# Fitting an antibody to a Roadblock/LAMTOR2 domain

The surface this antibody covers has two main parts: a short loop with its flanking strands, and a helical face rich in charged side chains. It belongs to a Roadblock/LAMTOR2 domain-containing protein from Chloroflexota.

Target sequence: MPLPLDKLMHDLATYLRTPLDVVHDVYTLTVPLPGARFQVVSATIRPDHEGHQLIDFVSGVGQVYRGLDPWYLLAMNDKTMFCRVAVVRQMIFVVASQLLDTAQPQEVLIMLREVATTADRLEEQLFARDEN

Starting antibody Fv: VH: DVQLQESGPSLVKPSQTLSLTCSVTGDSVSRNGFSWIRKFPGNRLEYMGFVDHNGDTFYNPSLKSRISITRDTSKNQYYLDLNSVTTEDTATYYCANSGLKYWGQGTLVTVSA VL: DIVLTQSPATLSVTPGNSVSLSCRASQSISDYLHWYQQKSHESPRLLIKYADSLMSGIPSRFSGSGSGTDFTLSINSVETEDFGMYFCQQSYTDPFTFGGGTKLEIK

Computed backbone of the complex, before any changes:
């Protein structure tokens, strides 16, 4: 049976042993990744074009810069199973959506981890944690 | 640049606790995670565990309750304690960042009676 | 734990020739496979991340390929400074694991 988003997000945060921040119906958590890495992911609800409730998971990567190869971003989309790389208003995001009514917590966790993992990898590769 | 440096004893007796320090410069143990890895004679590498940016830890199940990784954010250091060592714990110990890109130079610890 | 099996254990090569080193994972790890070189008395050096991404400062004679369970590190025209140990490592899940290594030595 589907869970309310609030319960789903609190259950995910408890399972991941990470704090959940809720501001104006935006749920934000820090997803732990293998090897002590981490990534911030936000979740919101929106209706689809037929009024079904969708969970949107979004993680920011960084601003588009001169010399960024958009074909590289498109190629990344061939590697992912549930999420996609998108550019919105000059910002690079990793996003995934799931119907709330049919969402299974185990599937949501897999999707959430892929969003976090993909965003973390893109940050590392495009914004050179090597500079930091 | 990120630099890591191990320090501690090179010789430890069986049944004692092996204690090592990693000093971190160019990065922060309060903002990022850090790991311990060891290399046995015979070139086998073992990932021992990490401490993350929140101070939470993960330990390789192969080490069970013998291992403890802690940190001191004011000194920008993190530590390895390995309890009840045996000669099989003789290895070169490395500290490394979470991405395993930056490694310390390694310190050989010999466990001998 | 994910087991990484490297082959061959030892590879003898005359400088100038090309070689390929194999790493096979016990389950799919997508492309979360990384390659390290370790010379005597040195720390491991990261060569390639995510199966095929060459790290900055690594000579272009090194390349990686593969996905899923089968991965290859290739060295085109081996140079004398390339001799040493080569390890693969997976970051797909905790604990991270390493392959047993391939020793590249002069023939």
């Amino acid at each position: 049976m589907p869970l309310p988003l609030d319960k789903l997000m609190h259950d995910l945060a408890t399972y991941l042993r990470t704090p959940l921040d809720v501001v104006h119906d935006v749920y934000t958590l820090t997803v732990p990744l293998p090897g002590a890495r981490f990534q911030v992911v936000s979740a919101t609800i929106r209706p689809d074009h037929e009024g079904h409730q969708l969970i949107d998971f979004v993680s920011g990567v960084g601003q588009v810069y001169r010399g960024l190869d958009p074909w590289y971003l498109l190629a990344m989309n061939d590697k992912t199973m549930f999420c996609r790389v998108a550019v919105v208003r000059q910002m690079i995001f990793v996003v995934a959506s799931q119907l709330l009514d049919t969402a299974q917590p185990q599937e949501v966790l897999i999707m959430l981890r892929e969003v976090a993992t993909t965003a973390d990898r893109l940050e590392e590769q495009l914004f050179a944690r090597d500079e930091n | 640049d990120v630099q890591l440096q191990e320090s501690g004893p090179s010789l430890v007796k069986p049944s004692q606790t092996l204690s090592l320090t990693c000093s971190v410069t160019g990065d922060s143990v309060s903002r990022n995670g850090f790991s311990w890895i060891r290399k046995f004679p015979g070139n086998r590498l073992e990932y021992m565990g990490f401490v993350d940016h929140n101070g939470d830890t993960f330990y390789n199940p192969s080490l069970k309750s013998r291992i403890s990784i802690t940190r001191d954010t004011s000194k920008n250091q993190y530590y390895l304690d390995l309890n009840s060592v045996t000669t099989e714990d003789t290895a070169t110990y490395y500290c490394a960042n979470s991405g395993l890109k930056y490694w310390g130079q390694g310190t050989l610890v010999t466990v001998s009676a | 734990d994910i087991v990484l099996t490297q082959s061959p254990a030892t590879l003898s090569v005359t400088p100038g020739n090309s070689v390929s080193l194999s790493c096979r994972a016990s389950q799919s790890i997508s492309d979360y496979l990384h390659w390290y070189q370790q010379k005597s008395h040195e720390s491991p050096r990261l060569l390639i991340k995510y199966a095929d991404s060459l790290m900055s400062g690594i000579p272009s004679r090194f390349s990686g390929s593969g996905s899923g369970t089968d991965f290859t590190l290739s060295i085109n025209s081996v140079e004398t400074e390339d001799f040493g140990m080569y390890f693969c490592q997976q970051s797909y899940t905790d604990p991270f694991t390493f392959g047993g290594g391939t020793k590249l030595e002069i023939k």

Antibody residues are labelled heavy or light and numbered sequentially along each chain, not by an antibody numbering scheme. All structures and effects on binding here are computed, not measured, and reflect how a predictive model judges the interface.

## 1. Heavy G33→N/Y102→F

Heavy G33 in CDR-H1 grazes target A36, and heavy Y102 in CDR-H3 grazes target D130. Is replacing them with asparagine and phenylalanine predicted to make a better binder?

Result: No, a far worse one, so the starting design remains the baseline, the best design so far. The variant has no reliable placement on the target. Asparagine may crowd the target loop, but the two edits cannot be separated here.

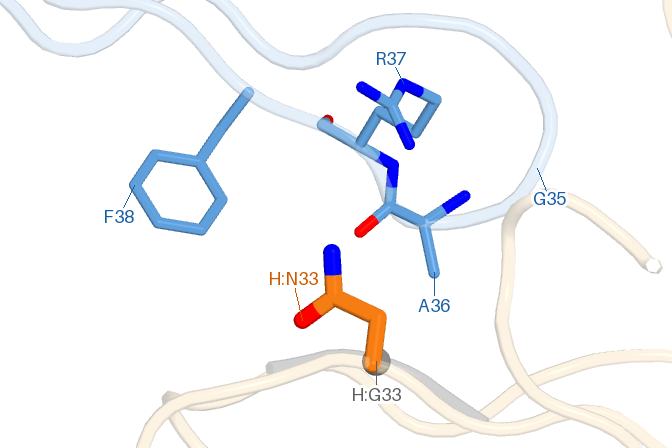
Heavy G33→N is overlaid on the baseline pose near target G35, A36, R37 and F38, with the old residue gray, the new one orange and the target blue. In every panel, a dashed line is a polar contact in that particular model; the text goes by what most predictions agree on, which may be fewer bonds.

## 2. Light D31→Y/Y50→K

Light D31 in CDR-L1 forms salt bridges with target K79 and R121. Light Y50 in CDR-L2 lies against target R121 and Q125 and hydrogen-bonds to E124. Is a variant with tyrosine and lysine in their places a weaker or stronger partner?

Result: Far weaker, by prediction, and the baseline stays. No dependable binding arrangement emerges. Removing an acid and adding a base near target R121 probably spoils the charge match, though neither edit is tested alone.

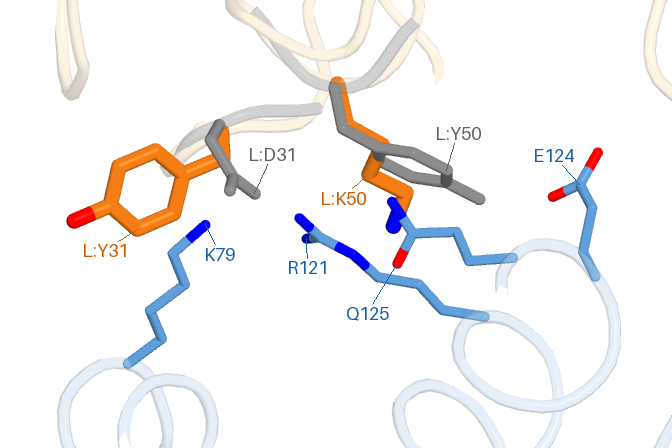
Light D31→Y/Y50→K is overlaid on the baseline pose beside target K79, R121, E124 and Q125.

## 3. Heavy D52→K

Heavy D52 in CDR-H2 rests against target A36. Is it true that lysine here would leave binding unaffected?

Result: No, predicted binding drops sharply, and the edit is discarded. The modelled complex is too uncertain to assign contacts. The aspartate has no salt bridge to the target to lose, so lysine's length may matter as well as its opposite charge.

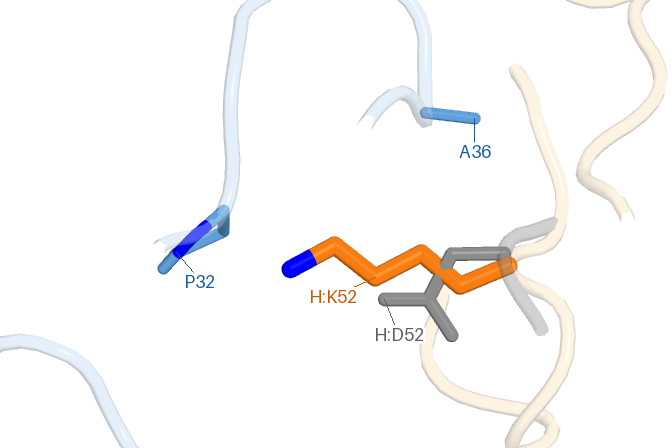
Heavy D52→K is superimposed on the baseline pose near target P32 and A36.

## 4. Heavy R31→K / light Y92→K

Heavy R31 in CDR-H1 only brushes target F38, as light Y92 in CDR-L3 does target P34. Does lysine at both positions bring about stronger binding than the baseline's?

Result: Yes, stronger binding is predicted, and both edits enter the baseline. Each lysine keeps the same faint contact as its predecessor. The contacts do not explain the gain, and neither edit can be credited alone.

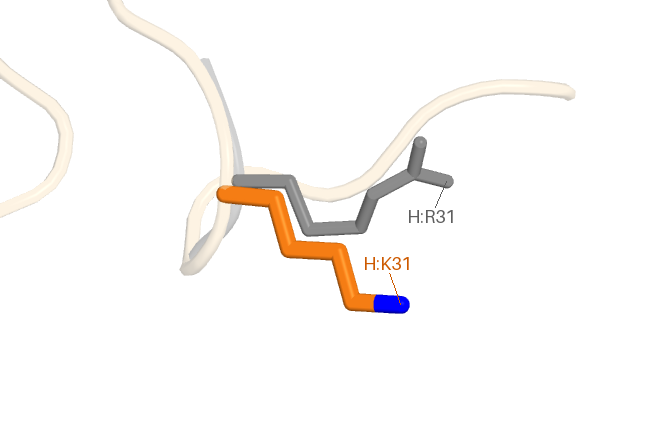
Heavy R31→K is shown with no target residue near enough to draw.

## 5. Heavy Y102→L

In the new baseline, heavy Y102 just reaches target R129. Is leucine here expected to make a better binder?

Result: No, it is about the same, so tyrosine stays. Leucine settles against target D130 without evident benefit, perhaps because a nonpolar side chain gains little from a charged neighbor.

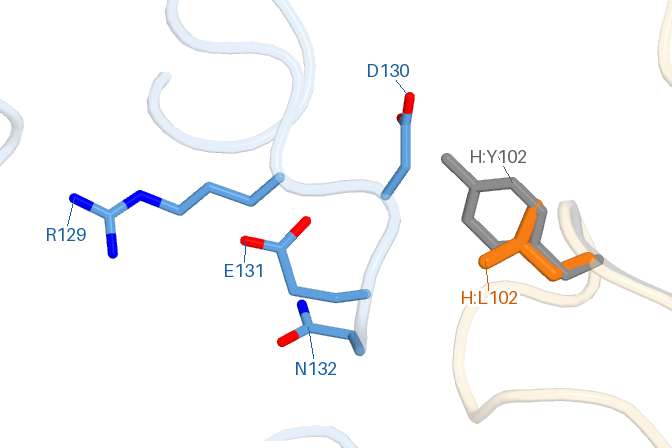
Heavy Y102→L appears beside target R129, D130, E131 and N132.

## 6. Heavy G33→V

This edit puts a branched side chain on heavy G33, which lightly touches target A36. Is the valine variant a weaker or stronger partner?

Result: Much weaker, the prediction suggests, and glycine is kept. The antibody no longer docks convincingly. As with the earlier asparagine, there may be no room for a side chain, or CDR-H1 may need a backbone shape that glycine allows.

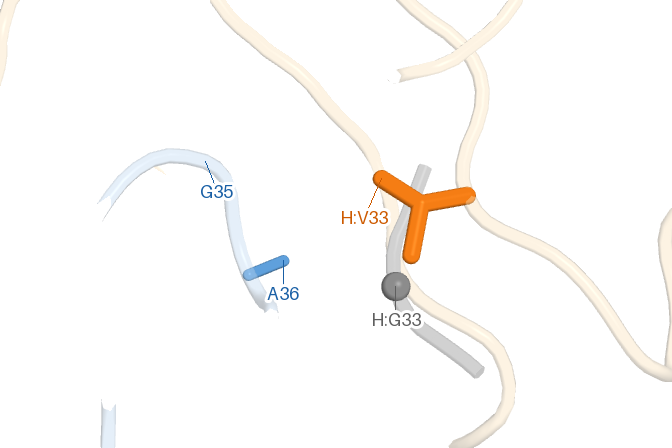
Heavy G33→V is shown next to target G35 and A36.

## 7. Heavy G99→A / light Y32→R

Heavy G99 in CDR-H3 skims target R37 and E124, while light Y32 in CDR-L1 leans on target T117. Would changing them to alanine and arginine leave binding unaffected?

Result: No, computed binding falls, and neither edit is kept. Alanine retains the marginal contacts, but arginine only grazes target T117 and R121, and light D31 loses its salt bridge to target K79. A positive charge may sit poorly near these basic target residues, although alanine could also contribute.

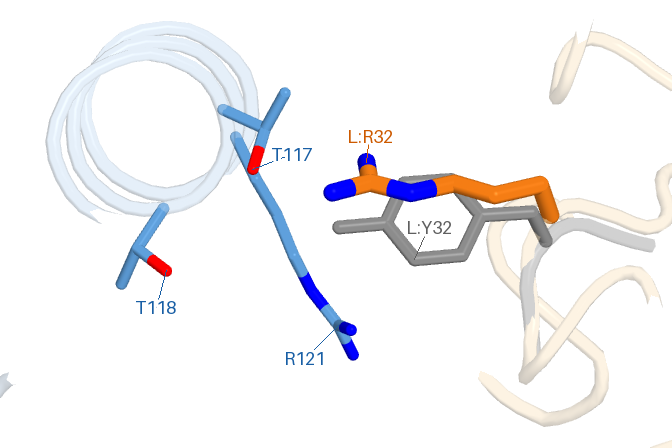
Light Y32→R appears with target T117, T118 and R121.

## 8. Heavy G33→L / light Y32→H

Leucine replaces the heavy-chain glycine bordering target A36, and histidine replaces the light-chain tyrosine resting on target T117. Does the pair strengthen binding over the baseline?

Result: No, modelled binding weakens greatly, and the baseline holds. No trustworthy placement is found. All three variants with a side chain at heavy position 33 share this outcome, so leucine is the likelier cause, and histidine's own effect is unknown.

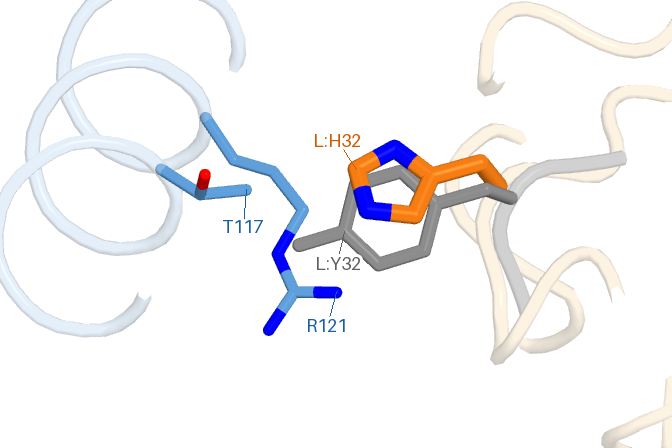
Light Y32→H is shown near target T117 and R121.

## 9. Heavy H53→N / light D31→I

Heavy H53 in CDR-H2 sits against target F38, and light D31 pairs with target K79 and R121. Are asparagine and isoleucine in their places predicted to make a better binder?

Result: No, a much poorer one, and both edits are dropped. The variant's position on the target is uncertain. Isoleucine cannot form salt bridges, and asparagine has no ring to lay against phenylalanine, so either loss could be responsible.

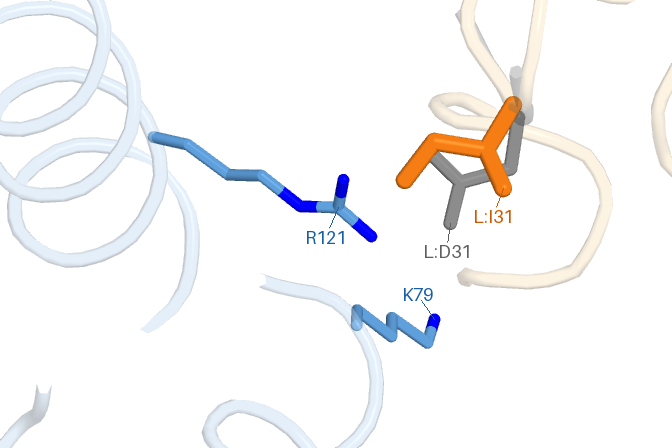
Light D31→I is overlaid on the baseline pose beside target K79 and R121.

## 10. Heavy F50→W

Heavy F50 in CDR-H2 presses against target G35 and A36. Is the tryptophan variant a weaker or stronger partner?

Result: Stronger, according to the prediction, and it becomes the baseline. Tryptophan contacts the same two residues, and the gain comes even though heavy K101 loses its salt bridge to target D130. Glycine and alanine leave the target backbone accessible, and a broader ring plausibly covers it better.

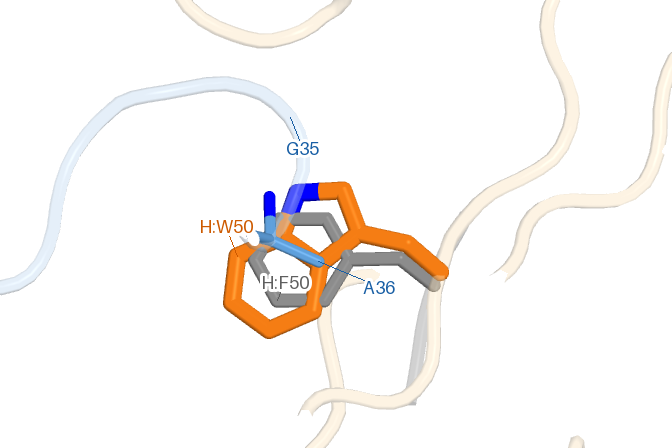
Heavy F50→W is shown with target G35 and A36.

## 11. Light F96→N

Light F96 in CDR-L3 lies against target P34 and G35. Is it true that asparagine here would leave binding unchanged?

Result: No, expected binding falls steeply, and phenylalanine stays. Asparagine loses contact with target P34 and scarcely reaches G35. A small polar side chain probably cannot replace the close fit of an aromatic ring against proline.

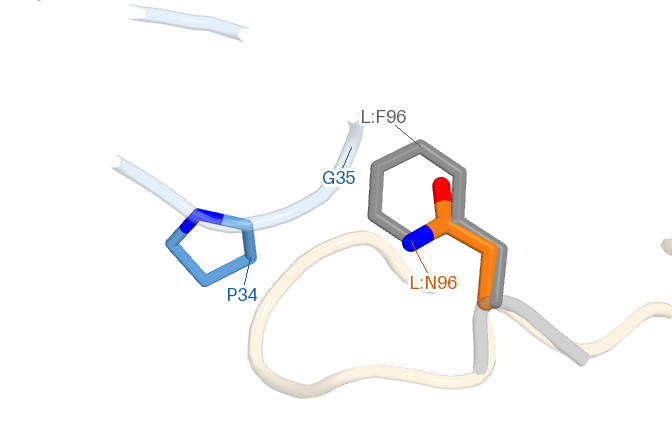
Light F96→N appears beside target P34 and G35.

## 12. Light Y32→P/S91→H

Light Y32 rests on target T117, and light S91 in CDR-L3 makes glancing contact with target P34. Do proline and histidine at these positions bring stronger binding than the baseline's?

Result: No, predicted binding is far weaker, and the baseline is unchanged. Proline has no consistent contact with the target, while histidine still only brushes target P34. Lost tyrosine packing, a backbone constrained by proline or the bulk of histidine could each play a part.

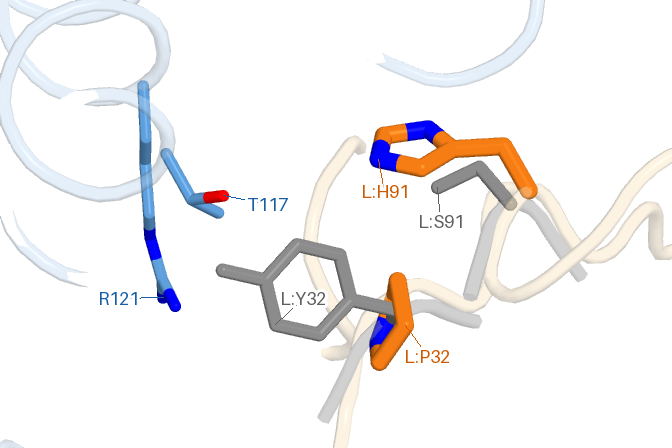
Light Y32→P/S91→H is shown with target T117 and R121.

## 13. Light F96→H

Histidine puts a different aromatic ring where light F96 meets target P34 and G35. Is this edit expected to make a better binder?

Result: No, a far worse one, and it is set aside. Histidine still lies against both target residues, so the contacts alone do not account for the loss. Taken with the asparagine variant, this suggests that the site needs phenylalanine's size or nonpolar character.

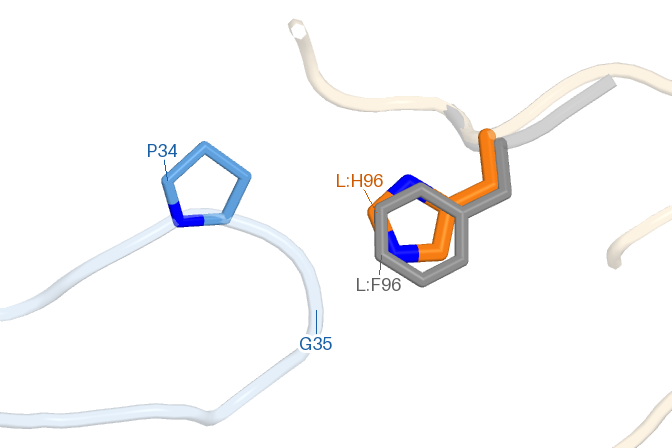
Light F96→H appears next to target P34 and G35.

## 14. Light S53→E

Light S53 in CDR-L2 hydrogen-bonds to target Q125. Is the variant with a longer, negatively charged glutamate a weaker or stronger partner?

Result: Stronger, as modelled, and the edit joins the baseline. Glutamate keeps the hydrogen bond to target Q125, both packs against and hydrogen-bonds to target Y72, and forms a salt bridge with target R121. Its reach and charge probably let it engage partners that serine cannot.

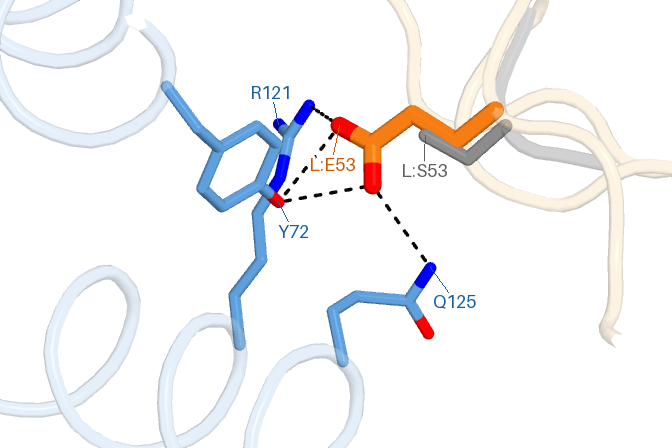
Light S53→E is shown among target Y72, R121 and Q125.

## What this target wants from a binder

The best design overall carries heavy R31→K/F50→W and light S53→E/Y92→K. It is predicted to bind far better than the starting antibody, with a confidently modelled interface.

Final sequence: VH: DVQLQESGPSLVKPSQTLSLTCSVTGDSVSKNGFSWIRKFPGNRLEYMGWVDHNGDTFYNPSLKSRISITRDTSKNQYYLDLNSVTTEDTATYYCANSGLKYWGQGTLVTVSA VL: DIVLTQSPATLSVTPGNSVSLSCRASQSISDYLHWYQQKSHESPRLLIKYADELMSGIPSRFSGSGSGTDFTLSINSVETEDFGMYFCQQSKTDPFTFGGGTKLEIK

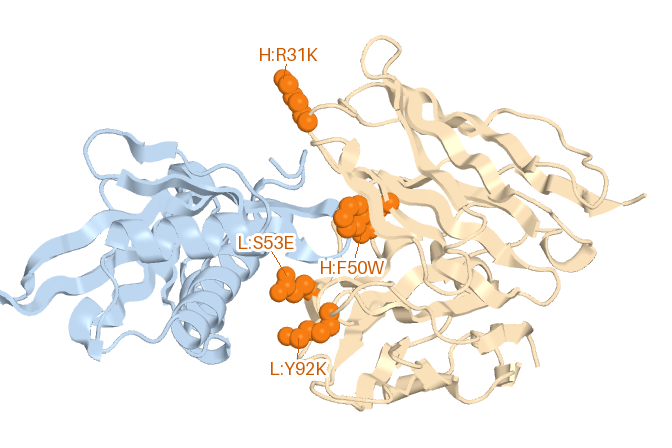
The whole final complex is shown with the target pale blue, the antibody pale orange and the side chains that differ from the start as orange spheres.

Around the target loop and its strands, the predictions favor aromatic rings: heavy W50 on target G35 and A36, and light F96 on target P34 and G35. They also favor keeping glycine at heavy 33 and aspartate over lysine at heavy 52. Heavy H53 meets target F38, heavy S98 hydrogen-bonds to target R37, and light D94 to the backbone of target G35, though no variant isolates their roles.

On the helical face, the predictions favor complementary charges. Light D31 pairs with target K79 and R121, light E53 with target R121, and framework residue light K49 with target E124. Tyrosines add packing, light Y32 against target T117 and light Y50 against target R121 and Q125. Of these, only light E53 is supported by a single edit. At the interface's edge, lysines at heavy 31 and light 92 are favored as a pair, for unclear reasons.

The predictions argue against side chains at heavy 33, lysine at heavy 52 and smaller polar residues at light 96. Less certainly, since the evidence comes from paired edits, they also discourage giving up light D31 or the tyrosines at light 32 and 50.